User: The target is the bacteriocin immunity protein from Leuconostoc lactis.

Target sequence: MAKTKKDLLTVLAQLSLNPAEQVVVDRAIERLKTTHDNETVVLGSLESGFRRLALEQKLSEQGLAFFTELQKPDFARDNGIMWSMWLSNIH

Starting binder: SEELEEILEFAVELVEAGERASPGEARRIVEILTLSFDKVYRQFRPLRGLGRRVLRAIAAARRAGASRRALRRVRRALERYLRAFRRRVHN

Advisor: All structures and binding changes discussed here are computed predictions, not laboratory measurements.

User: Does mutating the binder's Ala17 to Thr and Lys39 to Tyr reduce its affinity for the target?

Advisor: Yes, predicted affinity falls sharply, so the starting design remains the current lead. Ala17, in helix 1, has no steady target contact, while Lys39, in helix 2, forms a salt bridge with target Glu47. Tyrosine lacks the positive charge for that pairing, which may matter, but the variant has no reliable pose and the two effects cannot be separated.

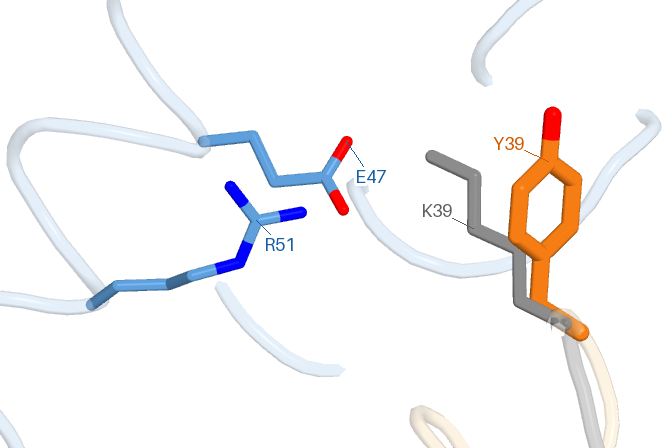
Lys39 to Tyr is laid onto the earlier pose near target Glu47 and Arg51, with the old side chain gray, the new one orange and target residues blue. In every panel, a dashed line is a polar contact in that particular model; a bond that most other predictions lack is treated as absent in the text.

User: Is there any binding benefit from Glu31 to Leu?

Advisor: Yes, a predicted benefit, and this becomes the current lead. Neither side chain at this helix 2 position steadily touches the target, so the effect appears indirect, perhaps a shift in how the helices sit. Elsewhere, binder Leu14 now meets target Ala54, binder Glu25 meets target Gln57, and binder Arg28 hydrogen-bonds to the backbone of target Leu59.

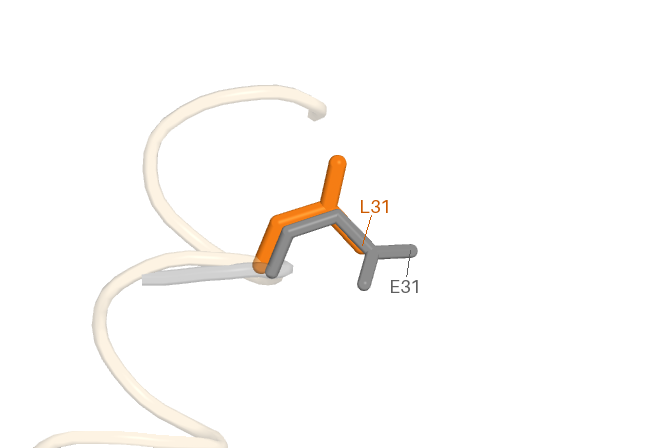
Glu31 to Leu is shown, with no target residue close enough to draw.

User: Is a variant with Gly24 to Arg and Leu35 to Pro likely to gain or lose affinity?

Advisor: It is predicted to gain affinity, and both helix 2 mutations carry forward. Gly24 has no steady contact, whereas Arg24 reaches target Glu61 to form a salt bridge. Pro35 rests against target Thr68 and Gln71, as the leucine does. Since proline usually strains a helix, the new charge pair is a tempting explanation, but neither mutation is tested alone.

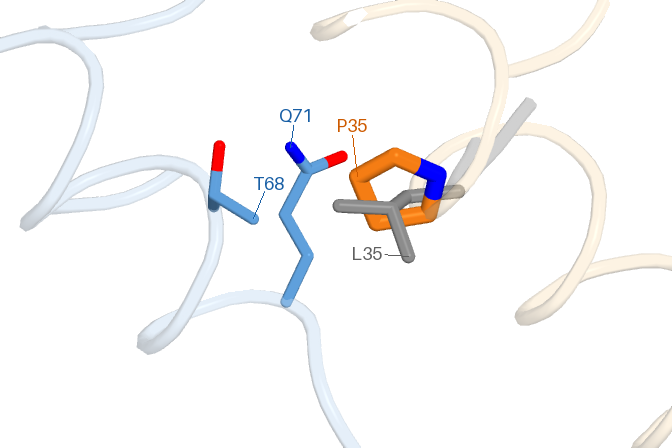
Leu35 to Pro is shown beside target Thr68 and Gln71.

User: Do Ala11 to Asn, Ala17 to Ile and Ile58 to Leu together reduce affinity?

Advisor: No, predicted affinity increases, and all three join the current lead. Unlike alanine, Ile17 reaches target Leu55 and Gln57, plausibly burying more nonpolar surface. Binder positions 11, in helix 1, and 58, in helix 3, have no steady contact before or after, and binder Pro35 loses touch with target Gln71. The contacts point toward Ile17, though the gain belongs to the set.

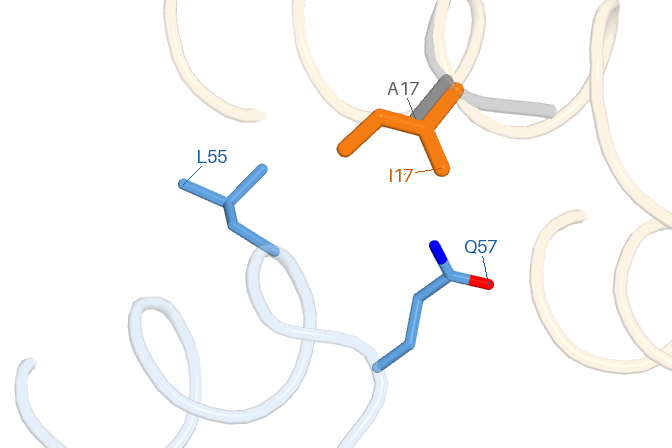
Ala17 to Ile is shown beside target Leu55 and Gln57.

User: Is there any benefit from Glu13 to Arg, Ile32 to Tyr and Arg42 to Trp?

Advisor: None. The set is a large predicted liability and is dropped. In the current lead, Glu13 in helix 1 lies against target Leu55. From helix 2, Ile32 meets target Leu64 and Phe67, and binder Arg42 meets target Pro73. Larger side chains may crowd these sites, but the variant cannot be placed with confidence.

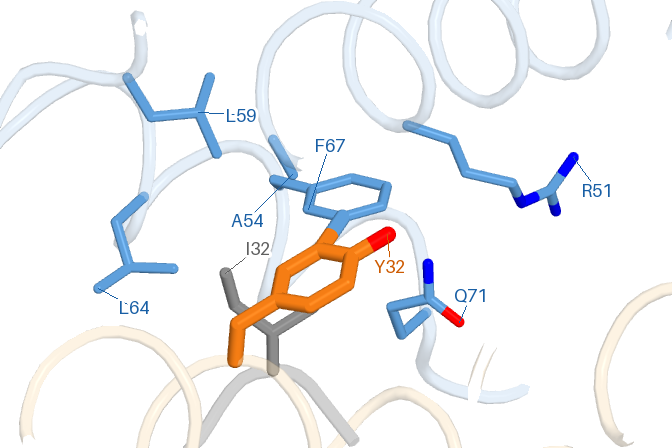
Ile32 to Tyr is shown among target residues including Leu59, Leu64 and Phe67.

User: Would Phe10 to Tyr with Glu25 to Thr gain or lose affinity?

Advisor: It is expected to lose heavily, so the current lead stands. Phe10, in helix 1, nestles among target Arg51, Ala54, Leu55 and Phe67, while binder Glu25, in helix 2, only grazes target Gln57. Burying tyrosine's hydroxyl in a largely nonpolar site could be costly, although no dependable pose emerges to support that.

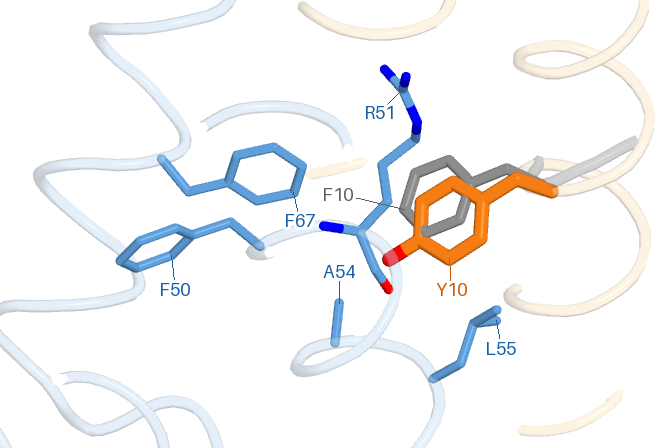
Phe10 to Tyr is laid onto the earlier pose near target Arg51, Ala54, Leu55 and Phe67.

User: Do Glu13 to Tyr and Lys39 to His reduce affinity?

Advisor: Yes, modelled affinity drops steeply, and neither is kept. Histidine is shorter than lysine and mostly uncharged, so it probably pairs poorly with target Glu47. Tyrosine adds a bulky ring where glutamate meets target Leu55. The variant's placement is uncertain, and either mutation could be responsible.

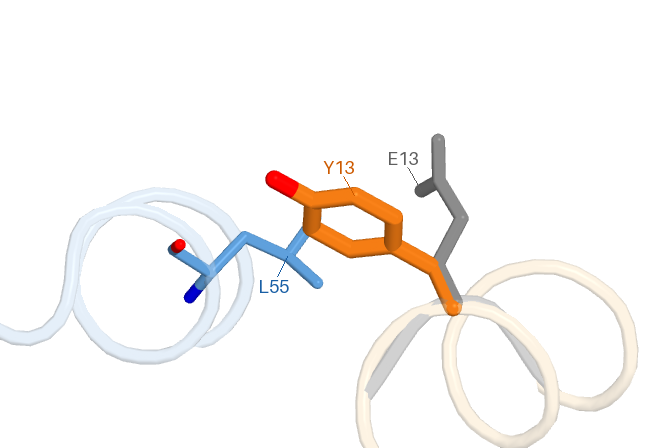
Glu13 to Tyr is laid onto the earlier pose beside target Leu55.

User: Does binding benefit from Phe10 to Tyr with Ile32 to Tyr?

Advisor: No, the pair is a severe predicted liability and is set aside. Both original side chains touch target Phe67, with binder Ile32 also covering target Leu64. Added hydroxyls and bulk may suit this hydrophobic surface badly, but the modelled complex is too uncertain to show new contacts.

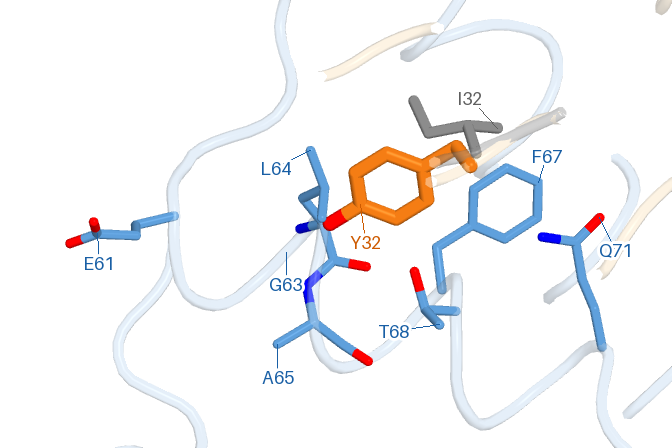
Ile32 to Tyr is laid onto the earlier pose near target Leu64, Phe67, Thr68 and Gln71.

User: Assess whether Lys39 to Leu is likely to gain or lose affinity.

Advisor: It is predicted to lose affinity, so lysine stays. The salt bridge to target Glu47 disappears, and leucine merely brushes target Gln71. Because this mutation comes alone, it suggests that the charge pair supplies something a nonpolar side chain cannot.

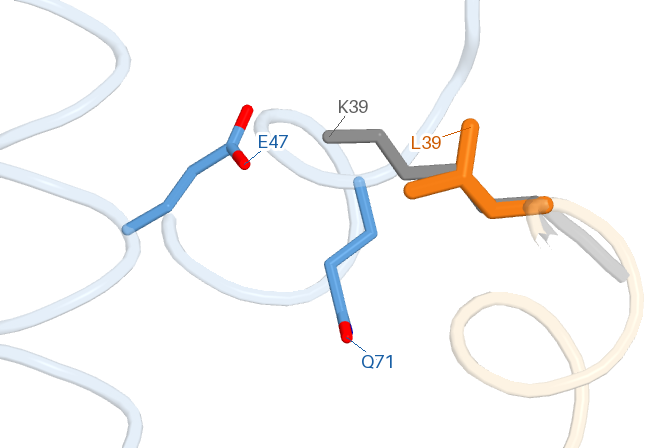
Lys39 to Leu is shown with target Glu47 and Gln71.

User: Does Glu13 to Val reduce affinity?

Advisor: Yes, computed affinity decreases greatly, and glutamate stays. Glu13 touches only target Leu55, and the variant has no trustworthy pose, so the contacts do not explain such a large loss. Valine's shorter reach or weaker helix preference might contribute. A hydrophobic neighbor on the target does not guarantee that a hydrophobic mutation helps.

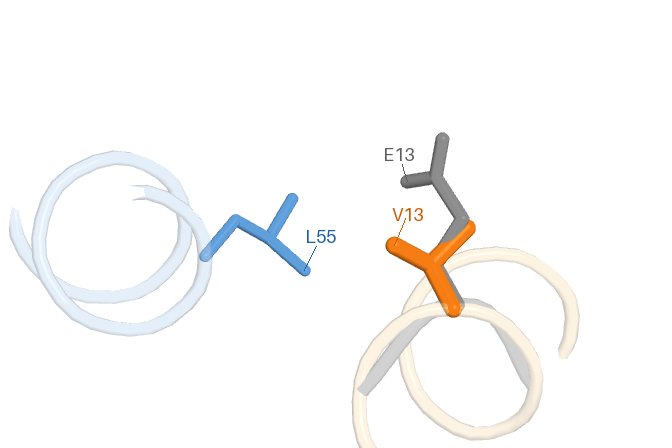
Glu13 to Val is laid onto the earlier pose beside target Leu55.

User: Is there any benefit from Phe10 to Lys?

Advisor: None. It is a major predicted liability and is discarded. No convincing pose remains. Lysine removes the ring that fits against target Ala54, Leu55 and Phe67, and would bring a positive charge near target Arg51. This single mutation suggests that binder Phe10 is an anchor.

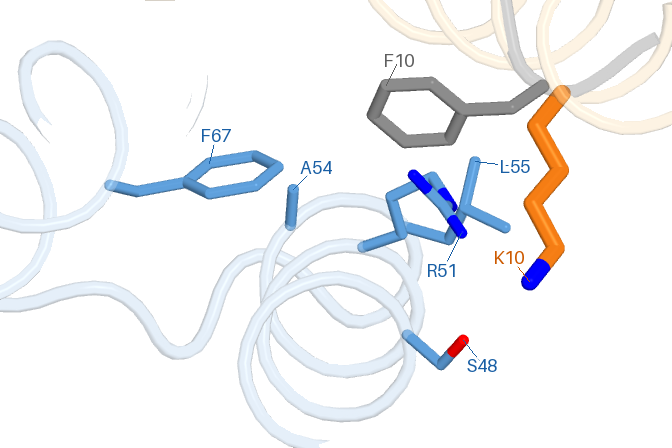
Phe10 to Lys is laid onto the earlier pose near target Arg51, Ala54, Leu55 and Phe67.

User: Is Phe10 to Ile with Ile32 to Tyr likely to gain or lose affinity?

Advisor: A large loss is predicted, leaving the current lead unchanged. Isoleucine is hydrophobic but may not fill the ring's place by target Leu55 and Phe67, while tyrosine may crowd target Leu64. The pose is unresolved, and this pairing cannot tell us whether Ile10 alone would be tolerated.

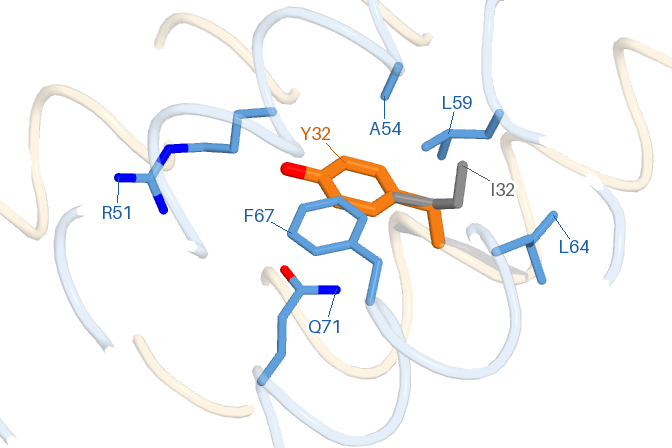
Ile32 to Tyr is shown with target residues including Ala54, Leu64 and Phe67.

User: Do Phe10 to Asp and Lys39 to Val reduce affinity?

Advisor: Yes, predicted affinity is far lower, and both are dropped. Asp10 still touches target Arg51 and Leu55 but loses target Ala54 and Phe67. Val39 trades the salt bridge for glancing contact with target Glu47 and Gln71.

Elsewhere, binder Ile7 meets target Arg51, binder Ser36 hydrogen-bonds to that arginine, and binder Pro35 regains target Gln71. Binder Glu3 also no longer sits near the like charge of target Glu47. These changes apparently cannot make up for the lost ring and charge pair.

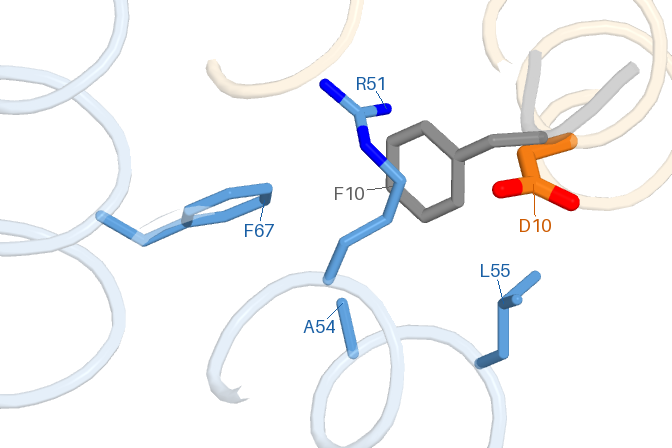
Phe10 to Asp is shown with target Arg51, Ala54, Leu55 and Phe67.

User: Is there any benefit from Arg28 to Gln with Lys39 to Arg?

Advisor: None. Predicted binding is much weaker, so the current lead holds. Gln28, in helix 2, keeps contact with target Leu64 but loses arginine's hydrogen bond to the backbone of target Leu59. Binder Arg39 preserves the salt bridge with target Glu47, yet puts its charge close to target Arg51. The lost bond, the repulsion or both could account for the drop.

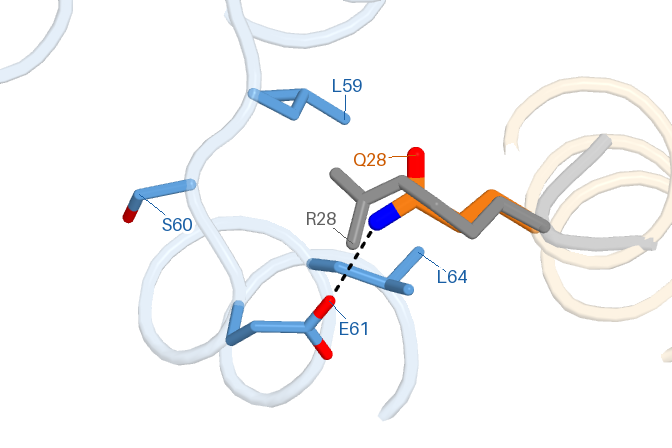
Arg28 to Gln is shown with target Leu59, Ser60, Glu61 and Leu64.

User: Would Ile32 to Ala gain or lose affinity?

Advisor: Likely neither; predicted affinity roughly holds, and the current lead keeps isoleucine. Alanine gives up packing against target Leu64 and Phe67, but its backbone hydrogen-bonds to target Gln71. Binder Arg28 gains contact with target Glu61, binder Pro35 regains target Gln71, and binder Glu3 is no longer near target Glu47. Meanwhile, binder Leu14 loses target Ala54 and Leu55. These gains and losses may roughly cancel.

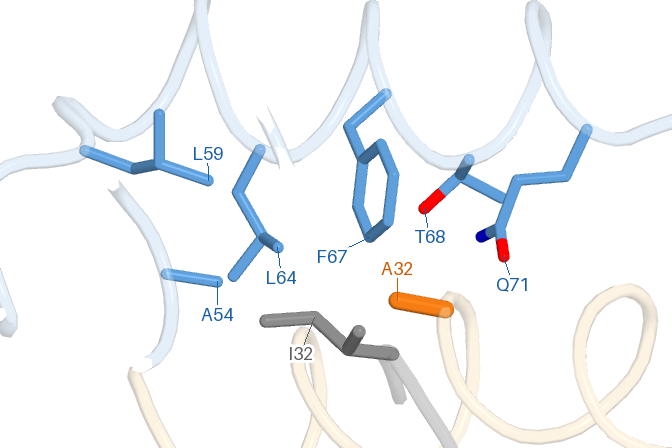
Ile32 to Ala is shown with target residues including Leu64, Phe67 and Gln71.

User: Do Phe10 to Arg, Ile17 to Ala and Gly18 to Asp reduce affinity?

Advisor: Yes, modelled affinity falls markedly, and none carries forward. These helix 1 mutations remove both the ring and the isoleucine that cover target Leu55, and add a charge at binder position 18, which has no steady contact. Lost packing is a plausible cause, but the variant settles into no clear pose.

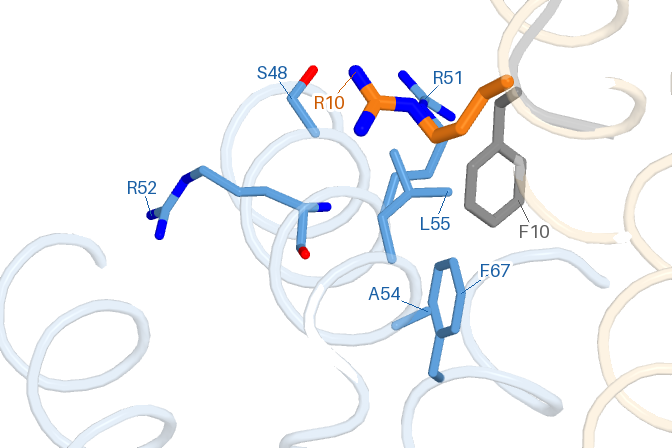
Phe10 to Arg is laid onto the earlier pose near target Arg51, Ala54, Leu55 and Phe67.

User: Does binding benefit from Arg28 to Trp?

Advisor: No, it is a large predicted liability, so arginine stays. Tryptophan still lies against target Leu64 but makes no hydrogen bond to the backbone of target Leu59. Easing the like-charge approach of binder Glu3 to target Glu47 does not rescue it. Glutamine loses the same bond, suggesting that arginine's long, flexible reach suits this target loop.

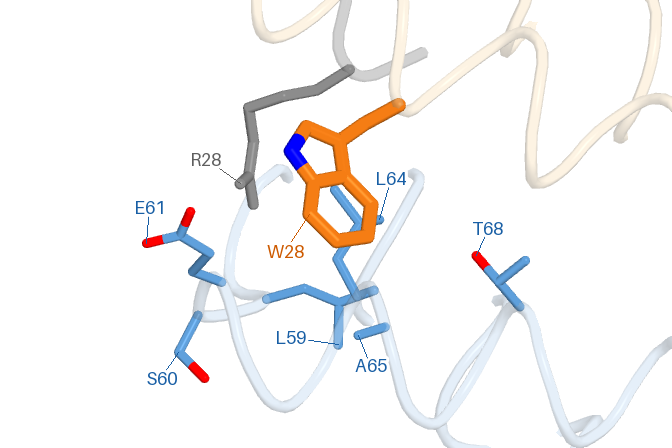
Arg28 to Trp is shown with target residues including Leu59, Glu61 and Leu64.

User: Is a variant with Phe10 to Glu, Glu13 to Leu and Ile17 to Phe likely to gain or lose affinity?

Advisor: It is expected to lose a great deal and is not kept. All three original residues touch target Leu55, so that patch is reshaped at once. A carboxylate in the ring's nonpolar site is a likely cost, but the new contacts are uncertain and no mutation can be singled out.

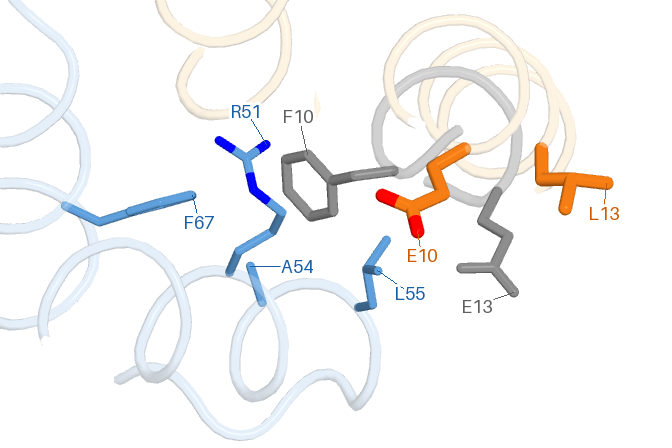
Phe10 to Glu and Glu13 to Leu are shown with target Arg51, Ala54, Leu55 and Phe67.

User: Do Phe10 to Arg, Ile17 to Ala and Ser36 to Ala reduce affinity?

Advisor: Yes, predicted affinity drops sharply, and the current lead stands. Besides replacing two hydrophobic partners of target Leu55, this trial removes the helix 2 hydroxyl through which Ser36 can hydrogen-bond to target Gln71. No reliable pose results, and serine's own contribution remains unknown.

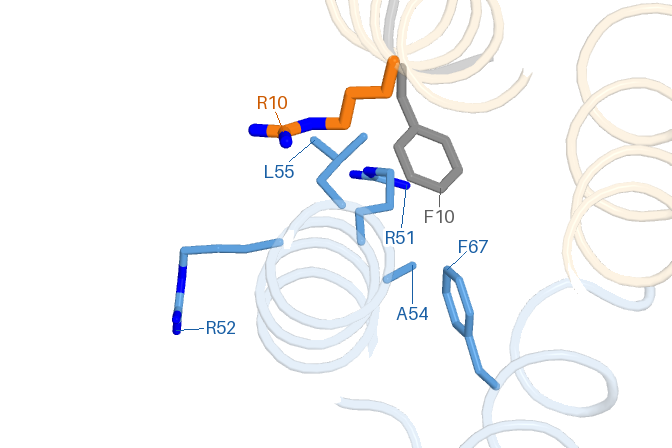
Phe10 to Arg is laid onto the earlier pose beside target Arg51, Arg52, Ala54, Leu55 and Phe67.

User: Which design is best overall, and what does this target want from a binder?

Advisor: The best design comes from the fourth trial and carries Ala11 to Asn, Ala17 to Ile, Gly24 to Arg, Glu31 to Leu, Leu35 to Pro and Ile58 to Leu. Its interface is confidently modelled, and its predicted binding is far better than the starting design's.

Its sequence is: SEELEEILEFNVELVEIGERASPREARRIVLILTPSFDKVYRQFRPLRGLGRRVLRALAAARRAGASRRALRRVRRALERYLRAFRRRVHN

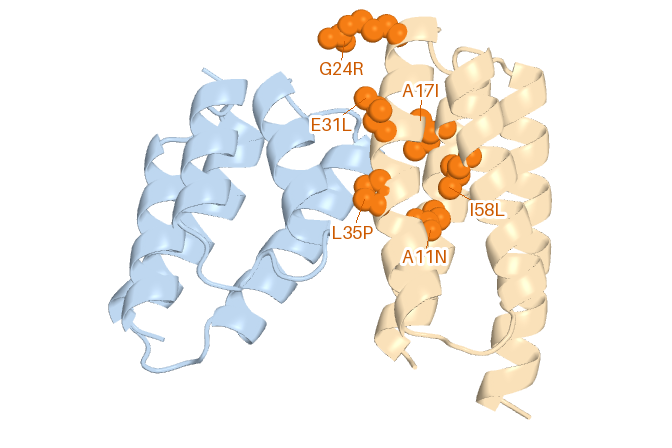
The whole complex is shown with the target pale blue, the binder pale orange and side chains that differ from the start as orange spheres.

The predictions favor hydrophobic packing flanked by specific polar contacts. On binder helix 1, that means Phe10 against target Arg51, Ala54, Leu55 and Phe67, with binder Glu13, Leu14 and Ile17 gathered around target Leu55. On helix 2, they favor Arg28 for its hydrogen bond to the backbone of target Leu59, and binder Lys39 for its salt bridge with target Glu47. Binder Leu31 helps without a steady contact of its own.

Binder Ile32 covers target Leu64 and Phe67, though alanine does about as well. Binder Pro35, Ser36 and Arg42 meet target Thr68, Gln71 and Pro73, respectively, but none is tested alone. The salt bridge from binder Arg24 is not among the best design's steady contacts, so its value is uncertain.

Single mutations argue against lysine at binder position 10, valine at 13, tryptophan at 28 and leucine at 39. More broadly, every variant that replaces binder Phe10, Glu13, Arg28 or Lys39, or puts tyrosine at 32, is predicted to bind less well, although most of those carry other mutations too.